# Fitting a nanobody to an acidic, helical site on a DUF7674 protein

How can a binder cover oily side chains when charged ones lie right beside them? That was the problem on this DUF7674 domain-containing protein from Flavobacteriales, whose largely helical site mixed hydrophobic residues with glutamates. Burying hydrocarbon is generally favorable, but taking water away from a carboxylate is costly unless a polar partner replaces it.

Target sequence: MKNNNWTNLVDGKMNPNEYYSEMITEFPILKNEIENEEPEMVHFRMEIFSSYNIEQIKTKKHSELKRCFEFQESRIEKLNHELINAMNVSYCESLLLGECAKEMADIKELMTPKLKRFYEEYGKYYEELTKS

Starting nanobody: QVQLVETGGGLVQAGGSLRLSCVASGGSISSHSMGWFRQAPGKERDFVAGILRYTGYQYYQDSVKGRFTISRDNAKNTVYLQMNSLKPEDTAVYYCKAFPTYSGTTGTSTSVWGRGTLVTVSS

Predicted complex (target, then binder):
């Protein structure tokens, strides 16, 4: 890929250690799975969270799903470049292309405003990338 | 549960190349992000390369960037590690891993490791 900014990244100061520490505090059910992955596994740790979100979609637990979206919303403008990349290629991509892709037309309307914009921008970028 | 078997290890001189294969059975690798790790004698197991399950986005330890390439072939249920420009420091047992995801059924990790394949790089 010629341009590293295909994701429209905004570089903040929150690092992966802070981000995942806060995630474990908010979602203690994920603590063991996240901690079993080394801290450097930023994208693979994010896949644990995205699969948790997908489980809430599958089981129609929209209250818990909204908690997941709120967690991302309050942090999305603070993330450093490494986390922004994981948000695109691990989180948004899992929602866009994963097992709940068909549900996302309705589910994205449950997203908080900044997260929804971020998700839709990734979707547009992905469409441009695959247009050829 | 998926099971992983690595092949392709061996003895090679510095500057040489090897291709490792990781064949899965009992499940599909398309459900998992995949990775390669290595463990040198007396060291902890270290990450080498990883590949995400959806678009195949790739990650590399800094010391192998530009020399090693991870790839996957979902139709053959196989993950590869192409290792070029090998150095004696690359000597290790190389392990394939299927990364865990959250499961609502049991909440247990689906992380799986292969048994390893030895790579020896002589000077």

All structures and binding effects here came from modelling, and none should be taken as a laboratory result. Residues are numbered sequentially along each chain, without an antibody numbering scheme. Every substitution was in the nanobody, and each candidate was built from and compared with the best design so far.

## Tyr54→Asn

Tyr54→Asn in CDR2 lowered predicted affinity. The tyrosine had rested against target Ser94, Leu97 and Gly98, whereas asparagine offered only a hydrogen bond to Ser94, probably a poor return for the ring's surface. Hydrogen bonds from binder Tyr59 and Tyr102 also disappeared. The starting design stayed.

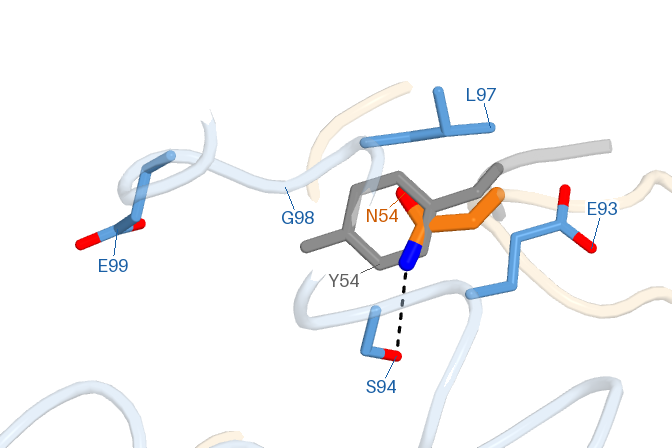
Tyr54→Asn near target Glu93, Ser94, Leu97 and Gly98, with the old side chain gray, the new one orange and target residues blue. These views use one predicted model apiece and draw its polar contacts as dashes; the description keeps to bonds found in a majority of the models.

## Leu52→Met + Tyr59→Phe

Predicted affinity rose with the CDR2 pair Leu52→Met + Tyr59→Phe. Methionine kept leucine's contact with target Phe44 and exchanged Val89 for Glu47 and Ser90. Phe59 still lay against target His43 and Phe44, without the tyrosine's hydrogen bond to His43.

Binder Arg53 gained a salt bridge to target Glu47, while binder Tyr57 lost its hydrogen bond to Asn85. The flexible methionine may have fitted better, but neither substitution was tested alone. Both were carried forward.

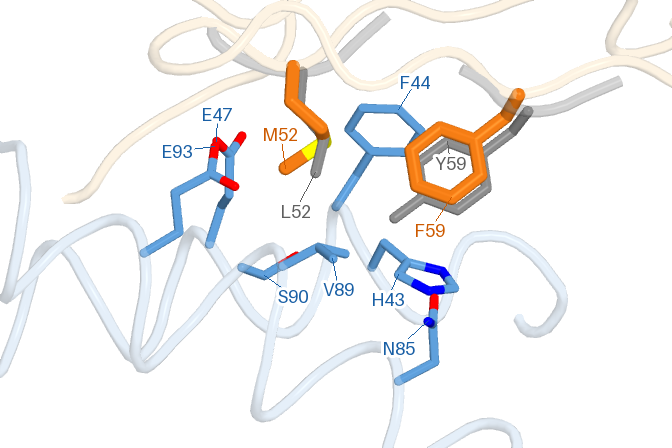
Leu52→Met + Tyr59→Phe beside target His43, Phe44, Glu47, Val89 and Ser90.

## Lys97→Tyr + Gly104→Tyr

Lys97→Tyr + Gly104→Tyr, both in CDR3, gave far lower predicted affinity. Where glycine had only grazed target Glu55, Tyr104 contacted Tyr52 and Glu55 and hydrogen-bonded to Glu33 and, through backbone, to Glu55. However, Tyr97 scarcely reached target Glu37, lysine's former salt-bridge partner, and binder residues 100 to 102 lost contacts. Losing the charge pair was a plausible cause, though not an isolated one.

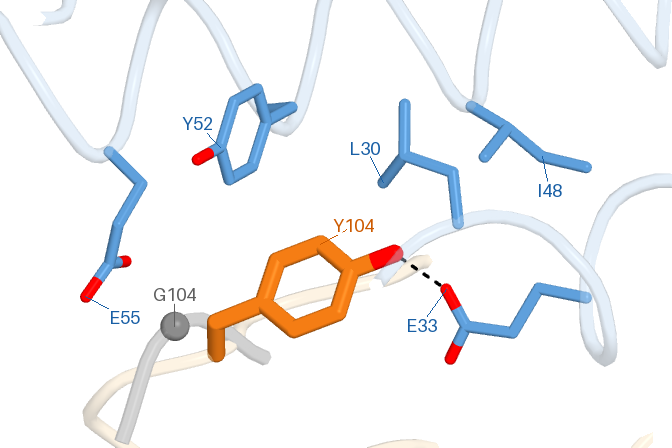
Gly104→Tyr near target Glu33, Tyr52 and Glu55.

## Thr55→Gln + Gly107→Ser

With Thr55→Gln in CDR2 + Gly107→Ser in CDR3, predicted affinity was higher. Gln55 gave up threonine's side-chain hydrogen bond to target Glu93 but kept the backbone one, still packed against Glu93 and Tyr126, and now reached Leu97.

Gly107 had brushed target Ile29 and Glu33, while serine made no lasting contact, and binder Ser109 lost a backbone hydrogen bond to Glu33. Glutamine's longer reach was the more visible explanation, but the credit could not be divided. The pair joined the best design so far.

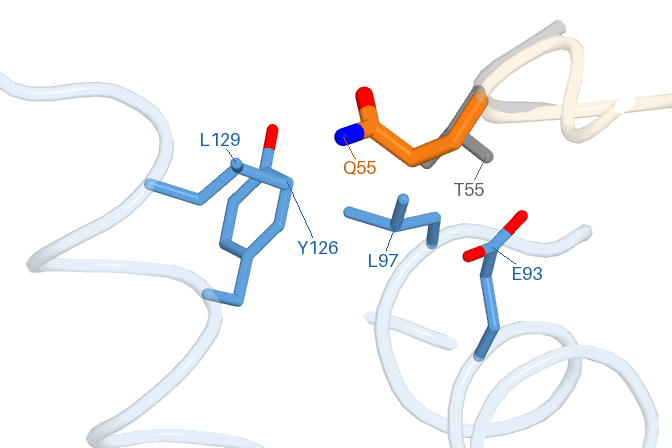
Thr55→Gln against target Glu93, Leu97 and Tyr126.

## Phe59→Trp

Enlarging this CDR2 ring with Phe59→Trp brought predicted affinity down. Tryptophan held on to target His43 but lost Phe44, suggesting that the larger ring could not sit against both. Binder Tyr57 regained its hydrogen bond to Asn85, while binder Thr101 came off Ser51.

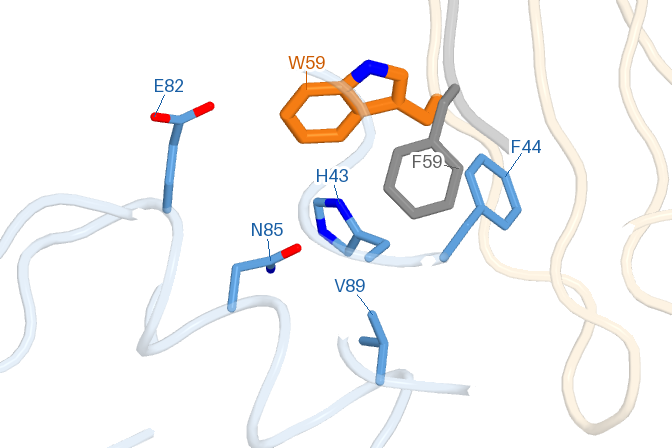
Phe59→Trp beside target His43 and Phe44.

## Tyr54→Leu + Tyr102→Arg

The candidate carrying Tyr54→Leu + Tyr102→Arg had lower predicted affinity. Leu54 preserved the tyrosine's contacts with target Glu93, Ser94, Leu97 and Gly98. In CDR3, Tyr102 had spanned target Ile29, Leu30, Ser51, Tyr52 and Glu55, with a backbone hydrogen bond to Ser51, but arginine merely packed against Ser51. That loss was the likelier cause, and a new salt bridge from binder Arg53 to target Glu99 did not compensate.

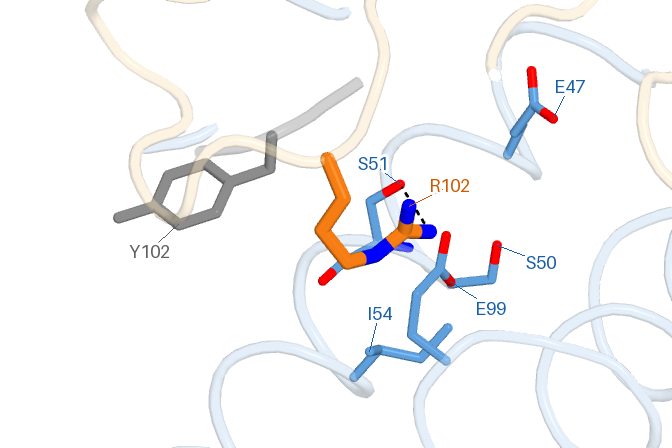
Tyr102→Arg near target Glu47, Ser50 and Ser51, with the old binder laid onto the new pose.

## Gly104→Pro

Gly104→Pro raised predicted affinity on its own. The proline ring settled against target Glu55, which glycine had hardly touched. Proline also restricts the backbone, so it may have steadied CDR3 near Tyr102. This candidate became the best design so far.

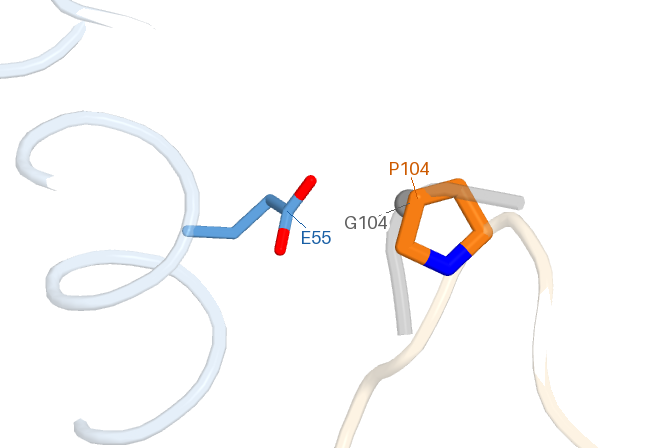
Gly104→Pro next to target Glu55.

## Phe59→Gly

Predicted affinity fell sharply with Phe59→Gly. Without a side chain, the position lost both target His43 and Phe44. Binder Tyr57 picked up His43 and binder Ser111 hydrogen-bonded to Glu37, but neither apparently replaced the aromatic packing.

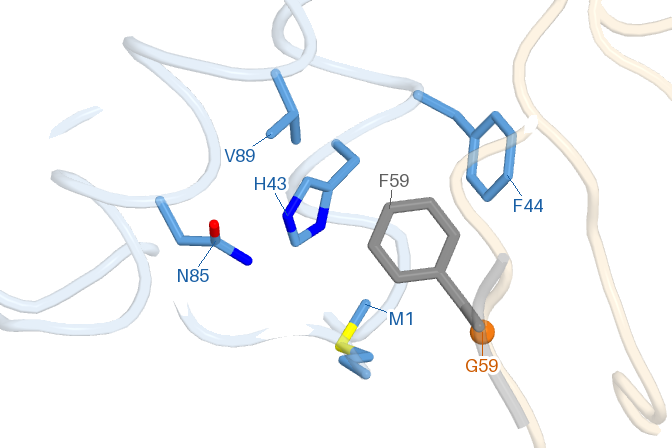
Phe59→Gly near target His43, Phe44, Asn85 and Val89.

## Phe99→Tyr + Tyr102→His

Two CDR3 substitutions, Phe99→Tyr + Tyr102→His, left predicted affinity lower. Phe99 had packed against target Met41 and Phe44; tyrosine kept Phe44 but traded Met41 for Glu37, to which it hydrogen-bonded. His102 lost the tyrosine's broad patch and only skimmed target Ser51, Lys58 and Glu99. The pose shifted, and binder Pro100, Thr101 and Pro104 lost contacts too, so either substitution could have contributed.

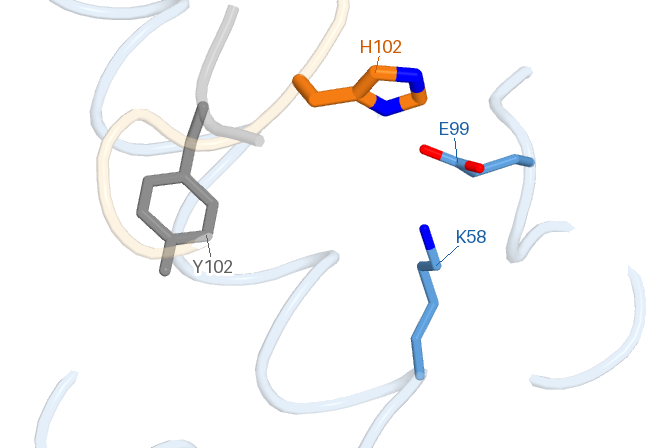
Tyr102→His near target Lys58 and Glu99, with the old binder laid onto the new pose.

## Phe59→Ile + Phe99→Tyr

For Phe59→Ile + Phe99→Tyr, predicted affinity was much lower. No reliable binding arrangement emerged, so the new contacts could not be read. Both original rings had touched target Phe44, and disturbing them together may have undermined that patch.

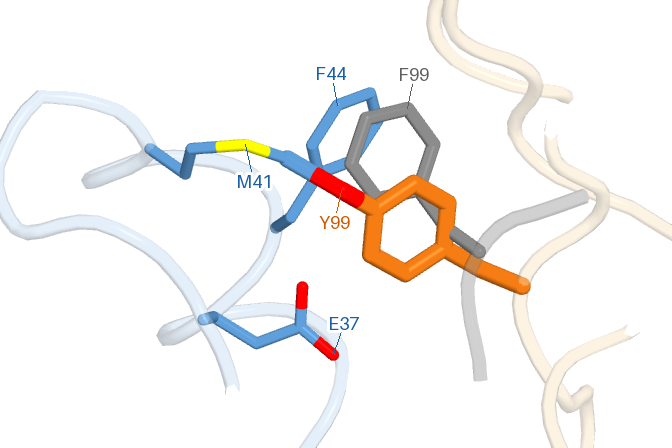
Phe99→Tyr with target Glu37, Met41 and Phe44.

## Tyr54→Asn

Tried on the updated design, Tyr54→Asn again reduced predicted affinity. This time asparagine only brushed target Glu93, Ser94, Leu97 and Gly98, all of which tyrosine had packed against. The small amide seemed unable to cover this stretch.

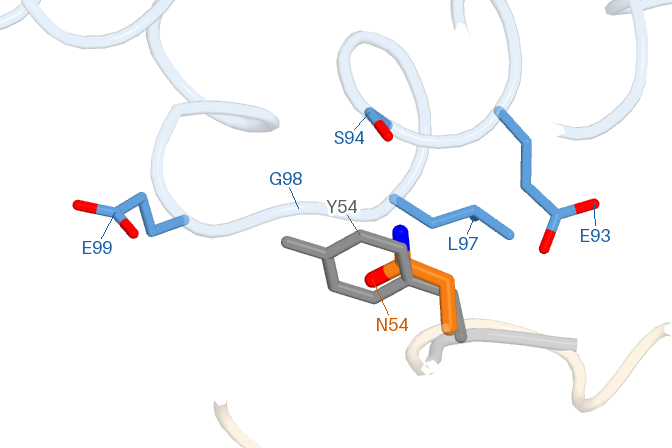
Tyr54→Asn facing target Glu93, Ser94, Leu97 and Gly98.

## Tyr54→Asn + Tyr57→Phe

Lower predicted affinity also followed Tyr54→Asn + Tyr57→Phe in CDR2. Asn54 swapped the ring's packing for a hydrogen bond to target Ser94, while Phe57 lay against target Val89 as tyrosine had. Since Asn54 alone had already caused a drop, this said little about the hydroxyl at position 57.

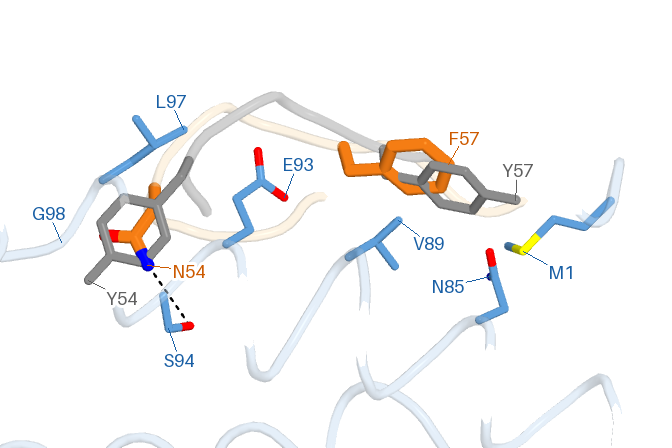
Tyr54→Asn + Tyr57→Phe near target Val89, Ser94 and Leu97.

## Tyr102→Met

Tyr102→Met by itself lowered predicted affinity. The pose moved, leaving methionine against target Glu47, Ser50 and Ser51, away from Ile29, Leu30, Tyr52 and Glu55. The backbone hydrogen bond to Ser51 went too, along with contacts from binder Pro100 and Thr101. A flexible hydrophobic chain apparently could not hold the loop as the broad ring had.

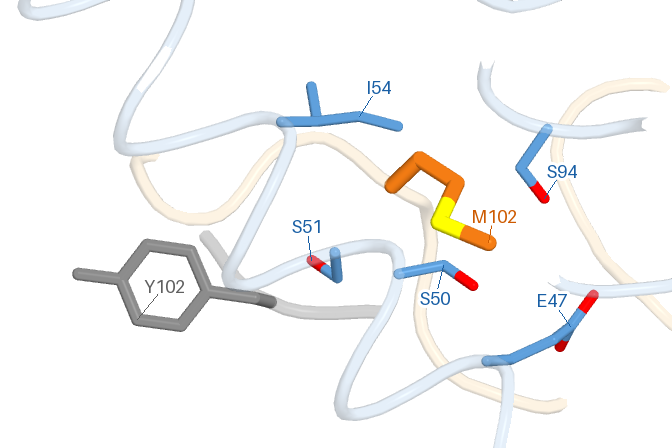
Tyr102→Met near target Glu47, Ser50 and Ser51, with the old binder laid onto the new pose.

## Gly56→Ala + Tyr102→Phe

Predicted affinity dropped with Gly56→Ala in CDR2 + Tyr102→Phe. Phenylalanine reproduced the tyrosine's packing and its backbone hydrogen bond, and alanine lost only glycine's faint contact with target Glu93. The contacts therefore did not explain the result. The loop may have needed glycine's backbone freedom, or the hydroxyl may have mattered.

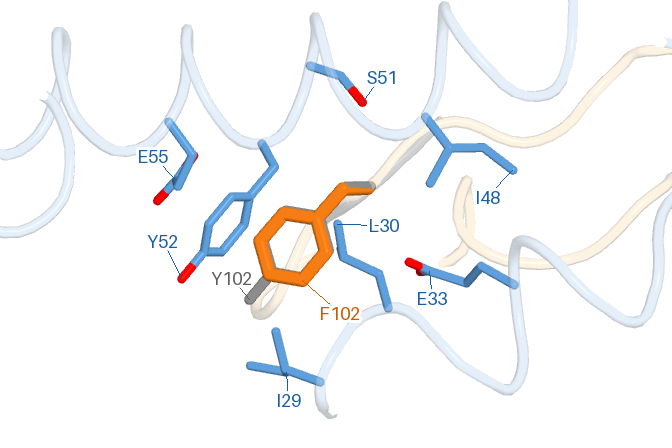
Tyr102→Phe among target Ile29, Leu30, Ser51, Tyr52 and Glu55.

## Gly56→Val + Phe99→His

Gly56→Val + Phe99→His produced far lower predicted affinity. Val56 made no steady contact with the target. His99 left target Met41 but packed against Glu37, Phe44, Glu47 and Ile48, hydrogen-bonding to Glu37 and the Phe44 backbone. Such a well-connected residue made the drop hard to explain from contacts. Burying a polar ring or straining CDR2 with a branched residue could each have been costly.

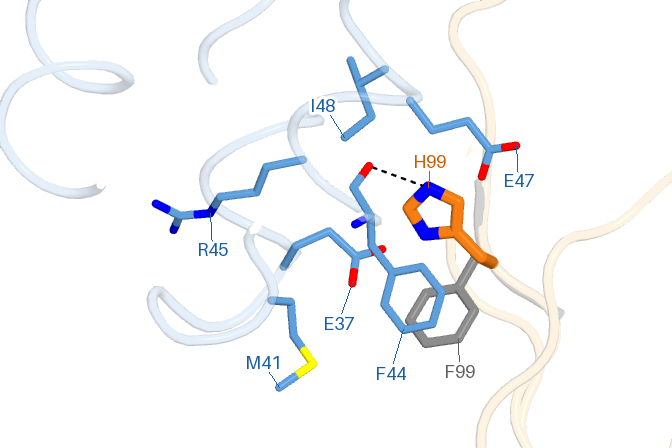
Phe99→His near target Glu37, Met41, Phe44, Glu47 and Ile48.

## Ser33→Arg + Ser111→Leu

A large fall in predicted affinity came with Ser33→Arg in CDR1 + Ser111→Leu in CDR3, and the modelled complex was too uncertain to interpret. Ser33 had sat against target Phe44 and hydrogen-bonded to Glu47, while Ser111 had only grazed Glu37. Arginine may have been too bulky despite its complementary charge, though leucine could not be ruled out.

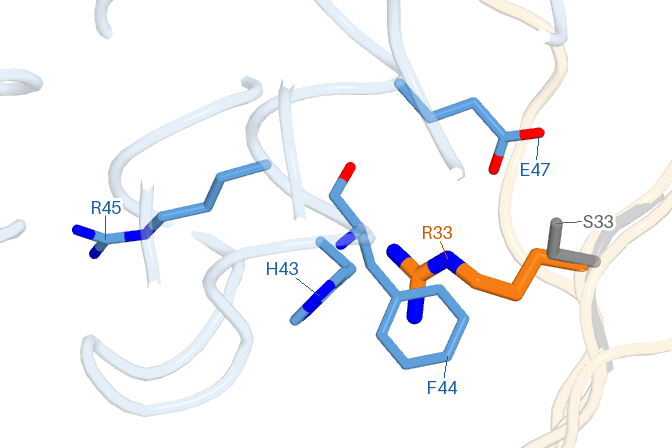
Ser33→Arg near target His43, Phe44 and Glu47, with the variant laid onto the earlier design's pose.

## Pro100→Met

Pro100→Met in CDR3 led to lower predicted affinity. Proline had packed against target Glu37, whereas methionine just reached Ile48. The substitution removed a backbone constraint along with that contact, and either could have mattered.

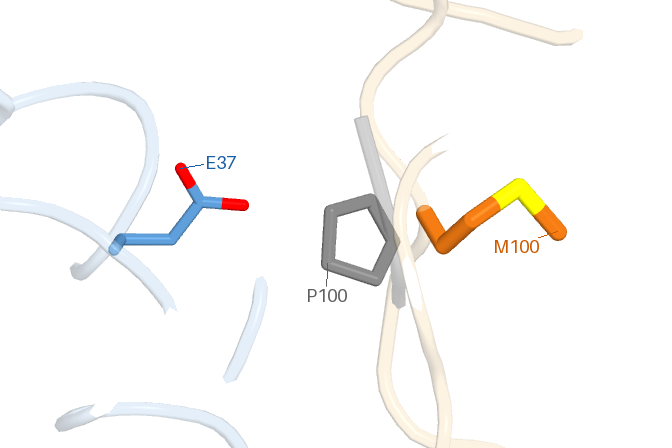
Pro100→Met beside target Glu37.

## The resulting design

The best design overall carried Leu52→Met + Thr55→Gln + Tyr59→Phe + Gly104→Pro + Gly107→Ser. Its predicted affinity was far higher than the starting nanobody's, and its interface was modelled with confidence.

Final nanobody: QVQLVETGGGLVQAGGSLRLSCVASGGSISSHSMGWFRQAPGKERDFVAGIMRYQGYQFYQDSVKGRFTISRDNAKNTVYLQMNSLKPEDTAVYYCKAFPTYSPTTSTSTSVWGRGTLVTVSS

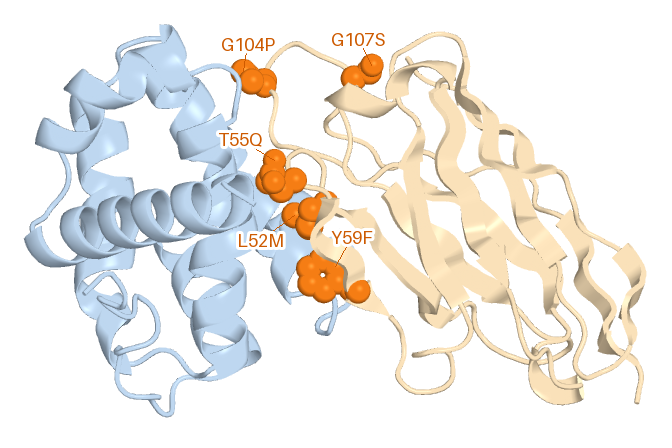
The final complex, with the target pale blue, the binder pale orange and side chains that differ from the start as orange spheres.

## What this target wants from a binder

The predictions favored close packing around target Phe44, supplied by binder Met52, Phe59 and Phe99, with a small Ser33 that also hydrogen-bonded to Glu47. Phenylalanine suited position 59 better than tryptophan or glycine. Framework Phe47 covered target Met41.

Along target Glu93 to Gly98, they favored a large side chain such as binder Tyr54, with Gln55 extending to Leu97 and Tyr126 and Tyr57 resting on Val89. In CDR3, they favored Tyr102 across the patch formed by target Ile29, Leu30 and Tyr52, flanked by Pro100 against Glu37 and Pro104 against Glu55. Binder Lys97 supplied a positive partner for Glu37.

The clearest things to avoid were asparagine at binder position 54, a missing ring at 59, and methionine at 100 or 102. Replacing Ser33, Gly56, Lys97 or Phe99 also accompanied lower predicted affinity, but only in paired substitutions, so those warnings were less certain. Overall, the predictions favored preserving well-fitted rings over trading them for extra hydrogen bonds.